Shaping a minibinder for a deaminase surface

A phenylalanine on a beta strand of the target sits amid the binding site, with other aromatic side chains, polar loops and a helix nearby. The target is a CMP/dCMP-type deaminase domain-containing protein from Verrucomicrobiota, possibly just one domain of it. All structures and binding outcomes here come from computer prediction, and none is measured in an assay.

Target sequence: MDEELSRIESSCLKEKRGGPFGAFVFDKNGNIIASAQNAVIAKNDPTAHAEIEAIRAACAKLGTYDLSGYSIYASGYPCPMCMSAILWSRIDTLFYSATYADAEKIGFRDDFIRVVLGGNENPIPPELLKIERIQSDRLEEIYESYAKTGEIY

Starting binder: SEESEELRKRVEKLLKELFKEFIENGPSSDETATKVIALMFIFFDLQDGENFEELEKELERVFS

The two are predicted to dock like this:
Amino acid sequence: MDEELSRIESSCLKEKRGGPFGAFVFDKNGNIIASAQNAVIAKNDPTAHAEIEAIRAACAKLGTYDLSGYSIYASGYPCPMCMSAILWSRIDTLFYSATYADAEKIGFRDDFIRVVLGGNENPIPPELLKIERIQSDRLEEIYESYAKTGEIY
Amino acid sequence: SEESEELRKRVEKLLKELFKEFIENGPSSDETATKVIALMFIFFDLQDGENFEELEKELERVFS
């Protein structure tokens, strides 16, 4: 287990990706409908966060704007823009791994947006969106290592 | 390649199983969180077409 996390950390450092940010939209049986990585740099689109891309792809694949009955996994807690998109899509449940505290260690620029808008991780009523954390004791270490070598956008 | 496609299908199946577990039981263990993060990195690296052999070895270590 610890060796596996160390290898993940090494892979992230070697790859110098645009962040450890991915998202999956999946149905009630776990089938992946759509997946995406952050594409802000690749598309020159400041709204192309992984969650936005995954929602758009899921809607396109299903031919609908209504994702009721679906869930989304996001590697980090969604920013206010992505949280709003999740709410607009009617997704039932958000699963996430990294918190804002984890994300602050890598210098997220959307931190001022969260402060300006007055949002945080948990004001959303559960009847609108269930939010569940997938916690790992090693997750903070992975994010800290990435923040030292990763590209910030 | 046929080997890369087979690995992709294995990774997707493992992710499906974890996501179904999230829905049915809720995320409850540190091992589960480590697995989903590792699978996510492998999944997206496969889409980029890099390091197939290393990714296959990494998958085997995570789930062996």

The binder has 64 residues in three helices, and the first two form most of its starting interface. Mutations are always in the binder. Each mutant is made from and compared with the reference, the best design so far.

What follows from F to K at position 22, I to V at 37, M to R at 40 and V to F at 62? Predicted affinity falls sharply, and the binder cannot be placed reliably. In the reference, binder F22 touches target F95 and I134, I37 meets target S97 and L139, and M40 covers target G22, F24 and S75. Charges in these greasy spots are plausibly costly, though no single mutation can be blamed.

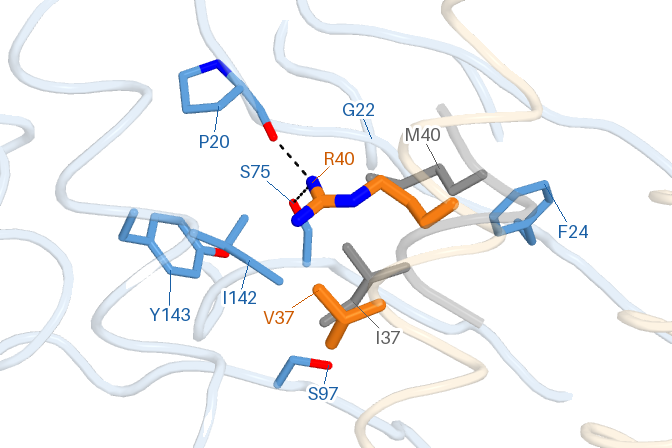
M to R at 40 and I to V at 37 near target F24, S75 and S97, with old side chains gray, new ones orange and target residues blue. Dashes in these pictures mark polar contacts in a single prediction; the description keeps to bonds found in a majority of the models.

How about F to M at position 22 with F to V at 52? This is predicted to stabilize the complex, and the mutant becomes the reference. Binder M22 keeps the contacts with target F95 and I134, perhaps fitting more easily because it is flexible. Position 52 stays off the interface but could matter through the binder's fold.

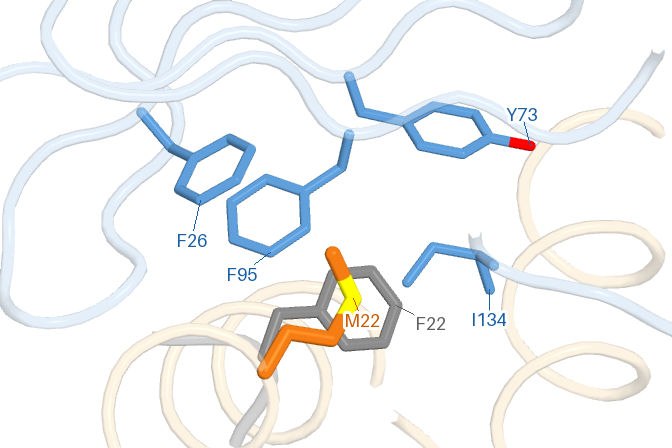
F to M at 22 beside target F95 and I134.

What comes of F to L at position 44 and E to D at 54? Predicted affinity holds about level, so the reference stays. Binder F44 spans target G22, F24 and S35 through Q37, whereas leucine keeps Q37 and turns toward P20 and F21. A smaller hydrophobic group seems to find alternative partners. Position 54 has no lasting target contact.

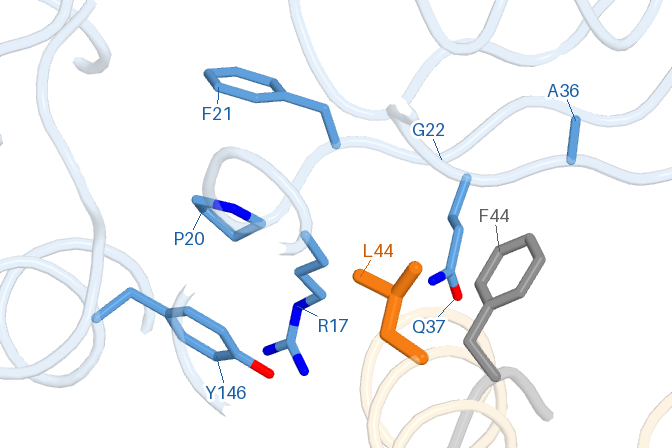
F to L at 44 near target P20, F21 and Q37.

What happens with K to H at position 16, T to S at 34, E to L at 54 and V to F at 62? The set is predicted to destabilize the complex and is dropped. Binder H16 and S34 preserve the hydrogen bonds to target N31 and S136, respectively, and binder F62 adds contact with target R138. These contacts do not explain the loss.

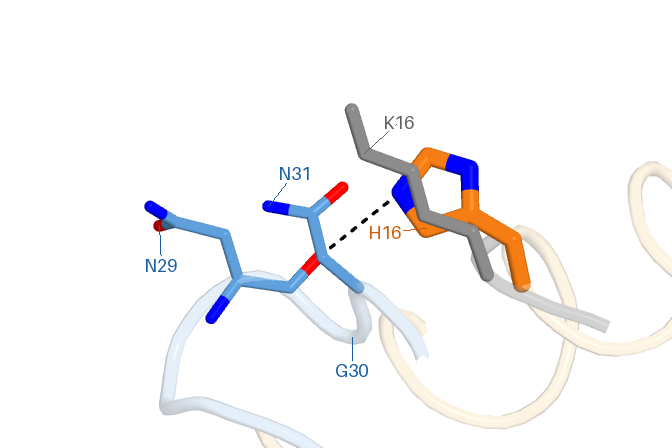
K to H at 16 beside target G30 and N31.

Where do F to L at position 19, D to Q at 30 and D to G at 48 lead? Predicted affinity falls steeply. Binder F19 nestles among target F24, F26, I32 and Y73, while leucine reaches only F26 and I32. Binder G48 gives up a salt bridge to target R17. Either loss may outweigh the hydrogen bond from binder Q30 to target D137.

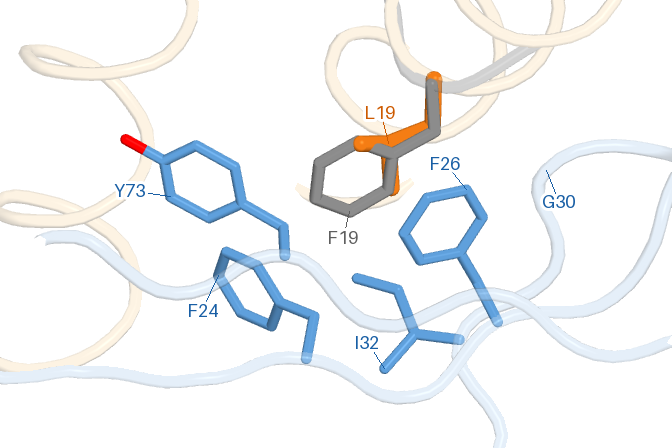
F to L at 19 among target F24, F26, I32 and Y73.

What about F to Y at position 44, D to T at 45 and L to T at 55? They are predicted to destabilize the complex greatly. Binder Y44 hydrogen-bonds to the backbone of target A23 and A36 but leaves G22 and S35. Binder T45 trades a salt bridge with target R17 for contact with I8. The new hydrogen bonds may not repay those losses.

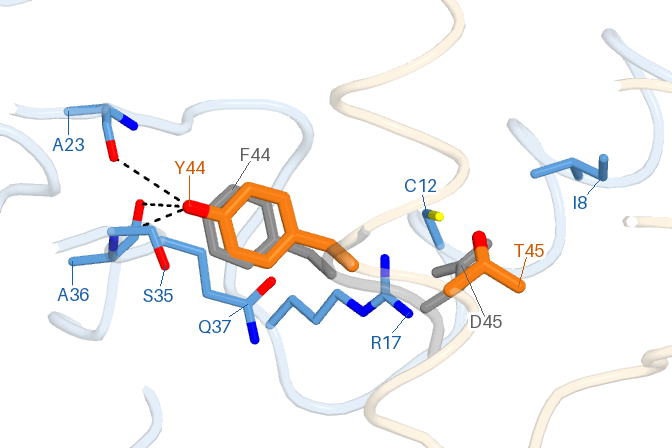
F to Y at 44 and D to T at 45 near target R17, A23 and A36.

How does the binder respond to K to R at position 16, D to E at 30 and E to R at 58? Predicted affinity hardly moves, and the reference stands. Binder R16 loses the hydrogen bond to target N31, while binder E30 adds bonds to target S136 and the R138 backbone. Binder R58 reaches target G150 and E151. Gains and losses may cancel.

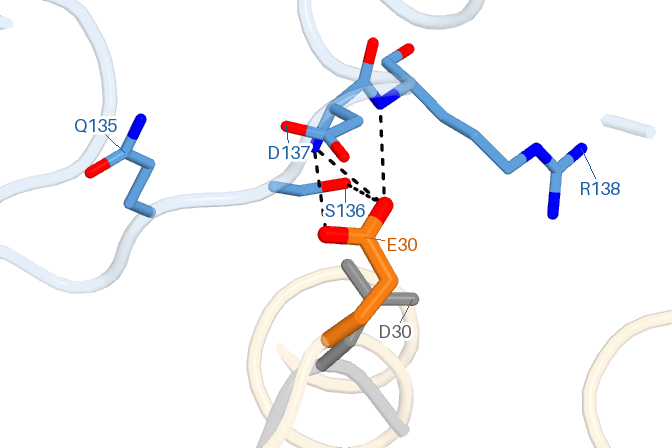
D to E at 30 beside target S136, D137 and R138.

What is the effect of F to V at position 19 with M to F at 22? Predicted affinity falls a long way, and the binder shifts on the target. Binder V19 loses target F24, I32 and Y73, while the restored F22 still touches target F95 and I134. Valine is probably too short to fill the aromatic pocket.

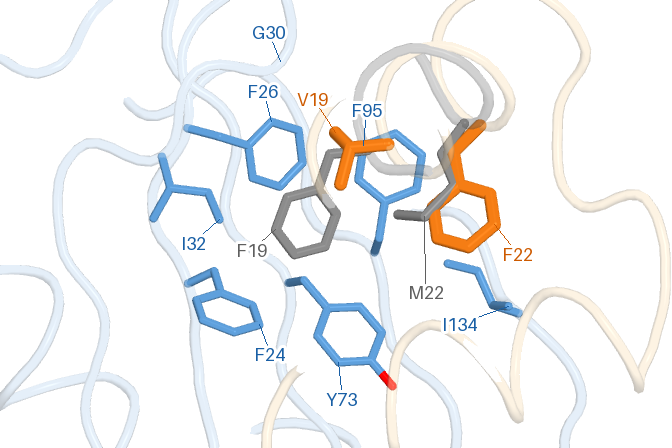
F to V at 19 and M to F at 22 near target F24, F26, Y73 and F95.

And A to V at position 33 with L to Y at 55? The pair is predicted to destabilize the complex. Binder V33 still lies against target I134 through S136, but binder T34 loses its hydrogen bond to target S136, and I37 leaves target S97. The branched valine may crowd this close approach. Position 55 remains away from the target.

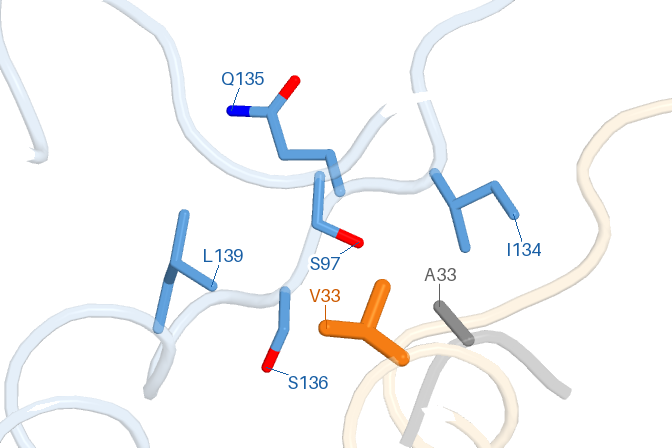
A to V at 33 against target I134, Q135 and S136.

What results from D to S at position 30, T to H at 34 and F to N at 44? Predicted affinity falls heavily. Binder S30 loses the bond to the backbone of target D137, and binder H34 bonds to target R138 instead of S136. Small, polar N44 retains only target Q37, probably leaving the former ring's footprint poorly covered.

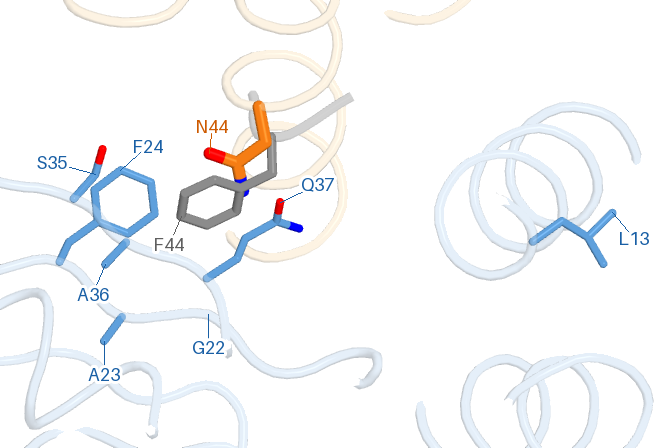
F to N at 44 near target F24, S35 and Q37.

How do K to R at position 16, P to S at 27, S to A at 28 and A to E at 38 fare? Predicted affinity rises, making this mutant the reference. Binder E38 forms a salt bridge with target R138, which alanine did not reach. That is a plausible contributor, though it is not tested alone. Binder R16 still touches target G30 and N31, A28 stays beside target I134, and S27 loses a faint contact with target E132.

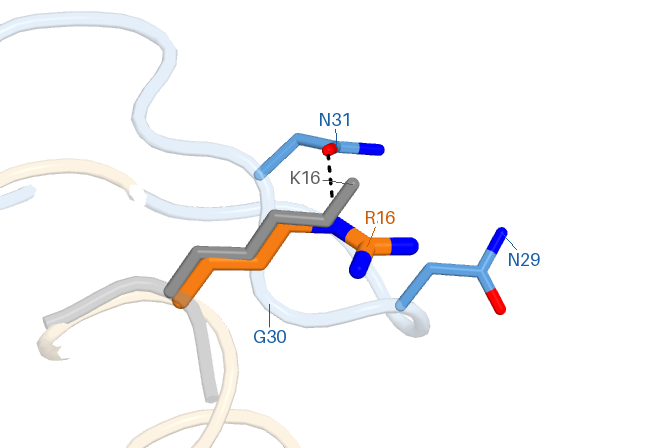
K to R at 16 beside target N29, G30 and N31.

What do F to S at position 19 and L to N at 55 do? They are predicted to destabilize the complex severely. Of the target pocket around binder F19, serine touches only F26, likely leaving a hydrophobic cavity. Binder N55 also loses contact with target R7.

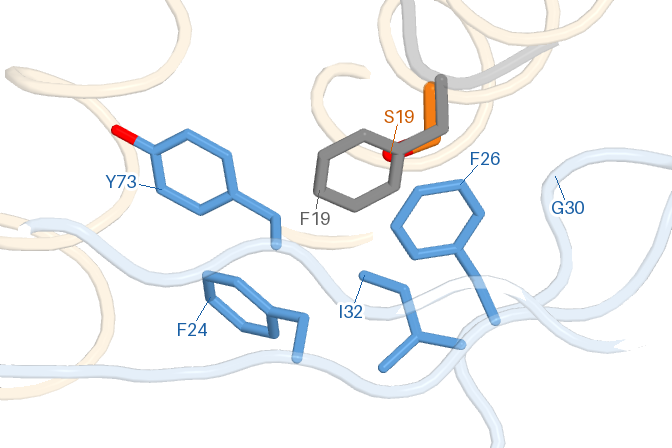
F to S at 19 among target F24, F26, I32 and Y73.

What happens with M to W at position 22, D to A at 30, I to Y at 37 and F to W at 44? Predicted affinity falls sharply. Binder W22 reaches target Y73 as F19 loses it, and Y37 adds target S75, S97 and I142. Binder W44 exchanges target S35 for G22, while A30 forfeits the bond to target D137. The larger rings may displace useful neighbors.

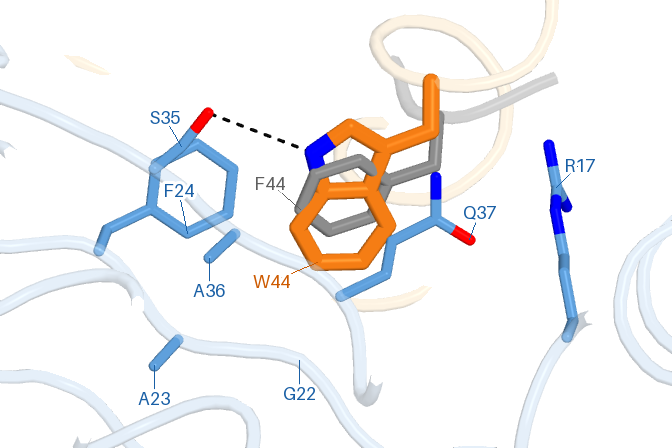
F to W at 44 near target G22, F24 and Q37.

How about R to K at position 16, A to S at 33, E to L at 50 and E to D at 58? Predicted affinity is essentially unchanged, and none is kept. Binder K16 and S33 hydrogen-bond to target N31 and the Q135 backbone, respectively, while salt bridges to target K14 and R7 disappear. Unbranched serine appears to fit at 33.

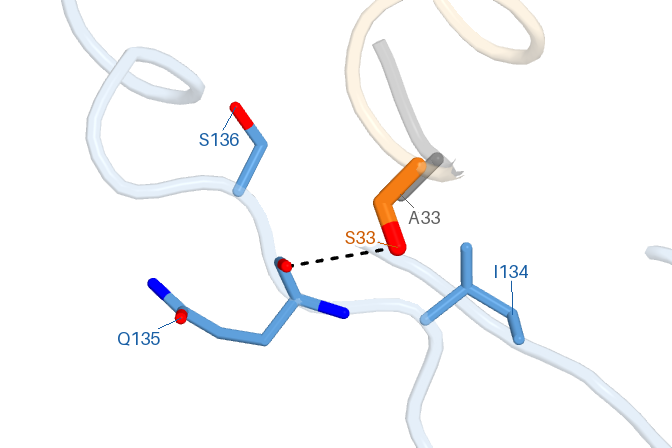
A to S at 33 against target I134, Q135 and S136.

What comes of D to E at position 30, I to E at 37 and E to R at 58? The complex is predicted to be about as stable, so the reference remains. Binder E37 swaps contact with target L139 for a hydrogen bond to S97, suggesting room for polarity there. Binder E30 adds contact with target S136, and R58 loses the bridge to target R7, just grazing Y146.

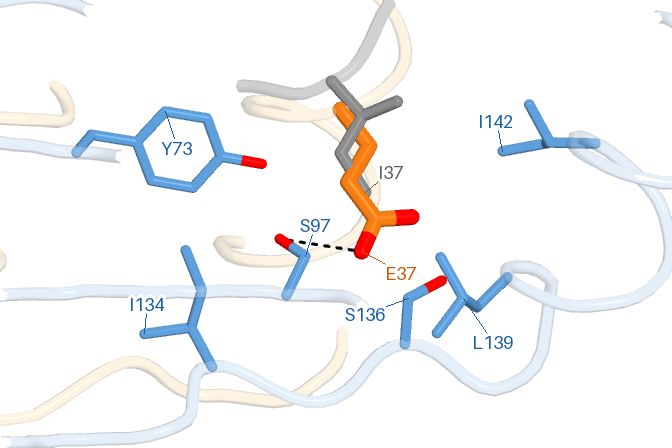
I to E at 37 near target S97 and L139.

What about D to E at position 30, F to Y at 43 and E to R at 58? These are predicted to stabilize the complex and give a new reference. Binder Y43 keeps its ring against target F24 and hydrogen-bonds to S35. Binder E30 bonds to target S136, and R58 rests on target Y146. Both appeared in earlier neutral mutants, which points toward the tyrosine without isolating it.

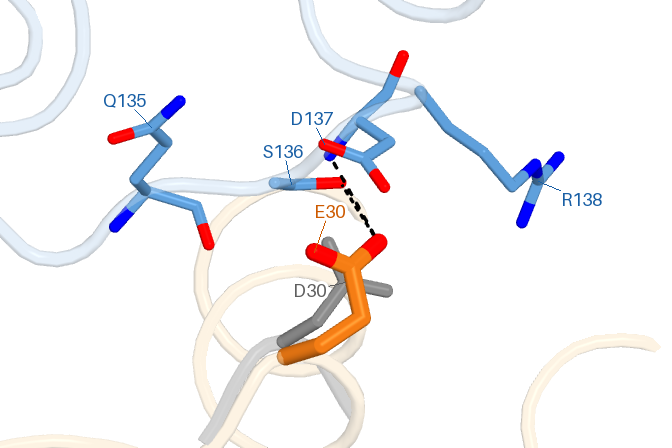
D to E at 30 beside target S136 and D137.

Where do E to A at position 12, F to Y at 19 and E to I at 38 lead? Predicted affinity falls steeply, and the binder moves. Binder Y19 hydrogen-bonds to target S71 but abandons F24, I32 and Y73, perhaps because the pocket cannot satisfy a hydroxyl. Binder I38 loses the bridge to target R138, and A12 only brushes target I32.

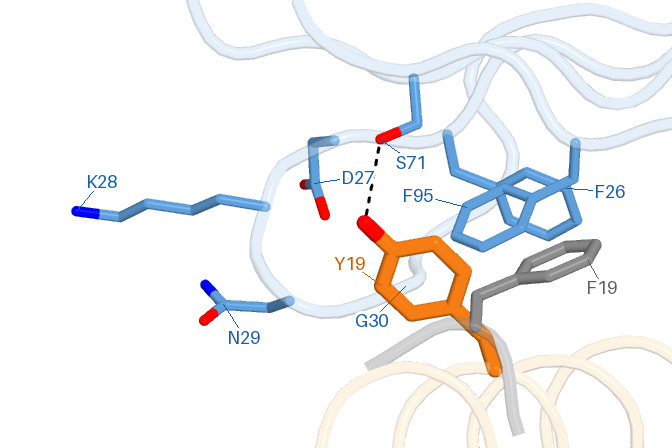
F to Y at 19 near target F26, S71 and F95.

The best design is the reference with R16, M22, S27, A28, E30, E38, Y43, V52 and R58. Its predicted affinity is far above that of the starting binder, and its interface is modelled with confidence.

Final binder: SEESEELRKRVEKLLRELFKEMIENGSASEETATKVIELMFIYFDLQDGENVEELEKRLERVFS

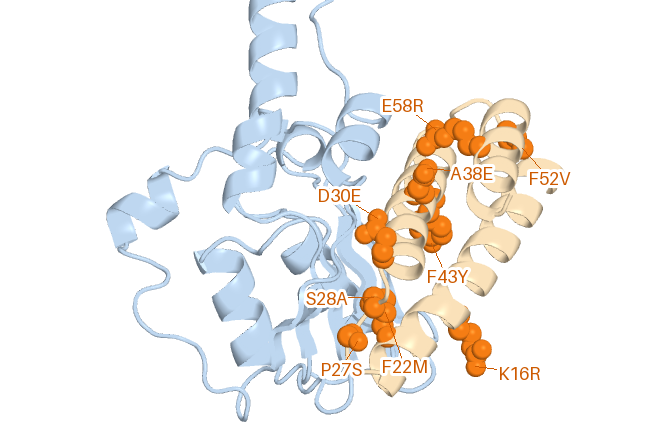
The final complex, with the target pale blue, the binder pale orange and side chains that differ from the start as orange spheres.

The predictions favor a hydrophobic center around target F24, supplied by binder L15, F19, M40, Y43 and F44. Phenylalanine at 19 is the clearest preference, since every mutant replacing it has much lower predicted affinity, though each carries other mutations too. Position 44 seems to need phenylalanine or leucine, methionine suits 22, and position 33 seems to prefer alanine or serine.

Around that center, the predictions favor polar partners: binder Y43 for target S35, E30 and T34 for target S136, and E38 for target R138. They argue against charges at 22 and 40 together, a branched side chain at 33, several enlarged rings at once, and gaining a hydrogen bond at the expense of central hydrophobic contact.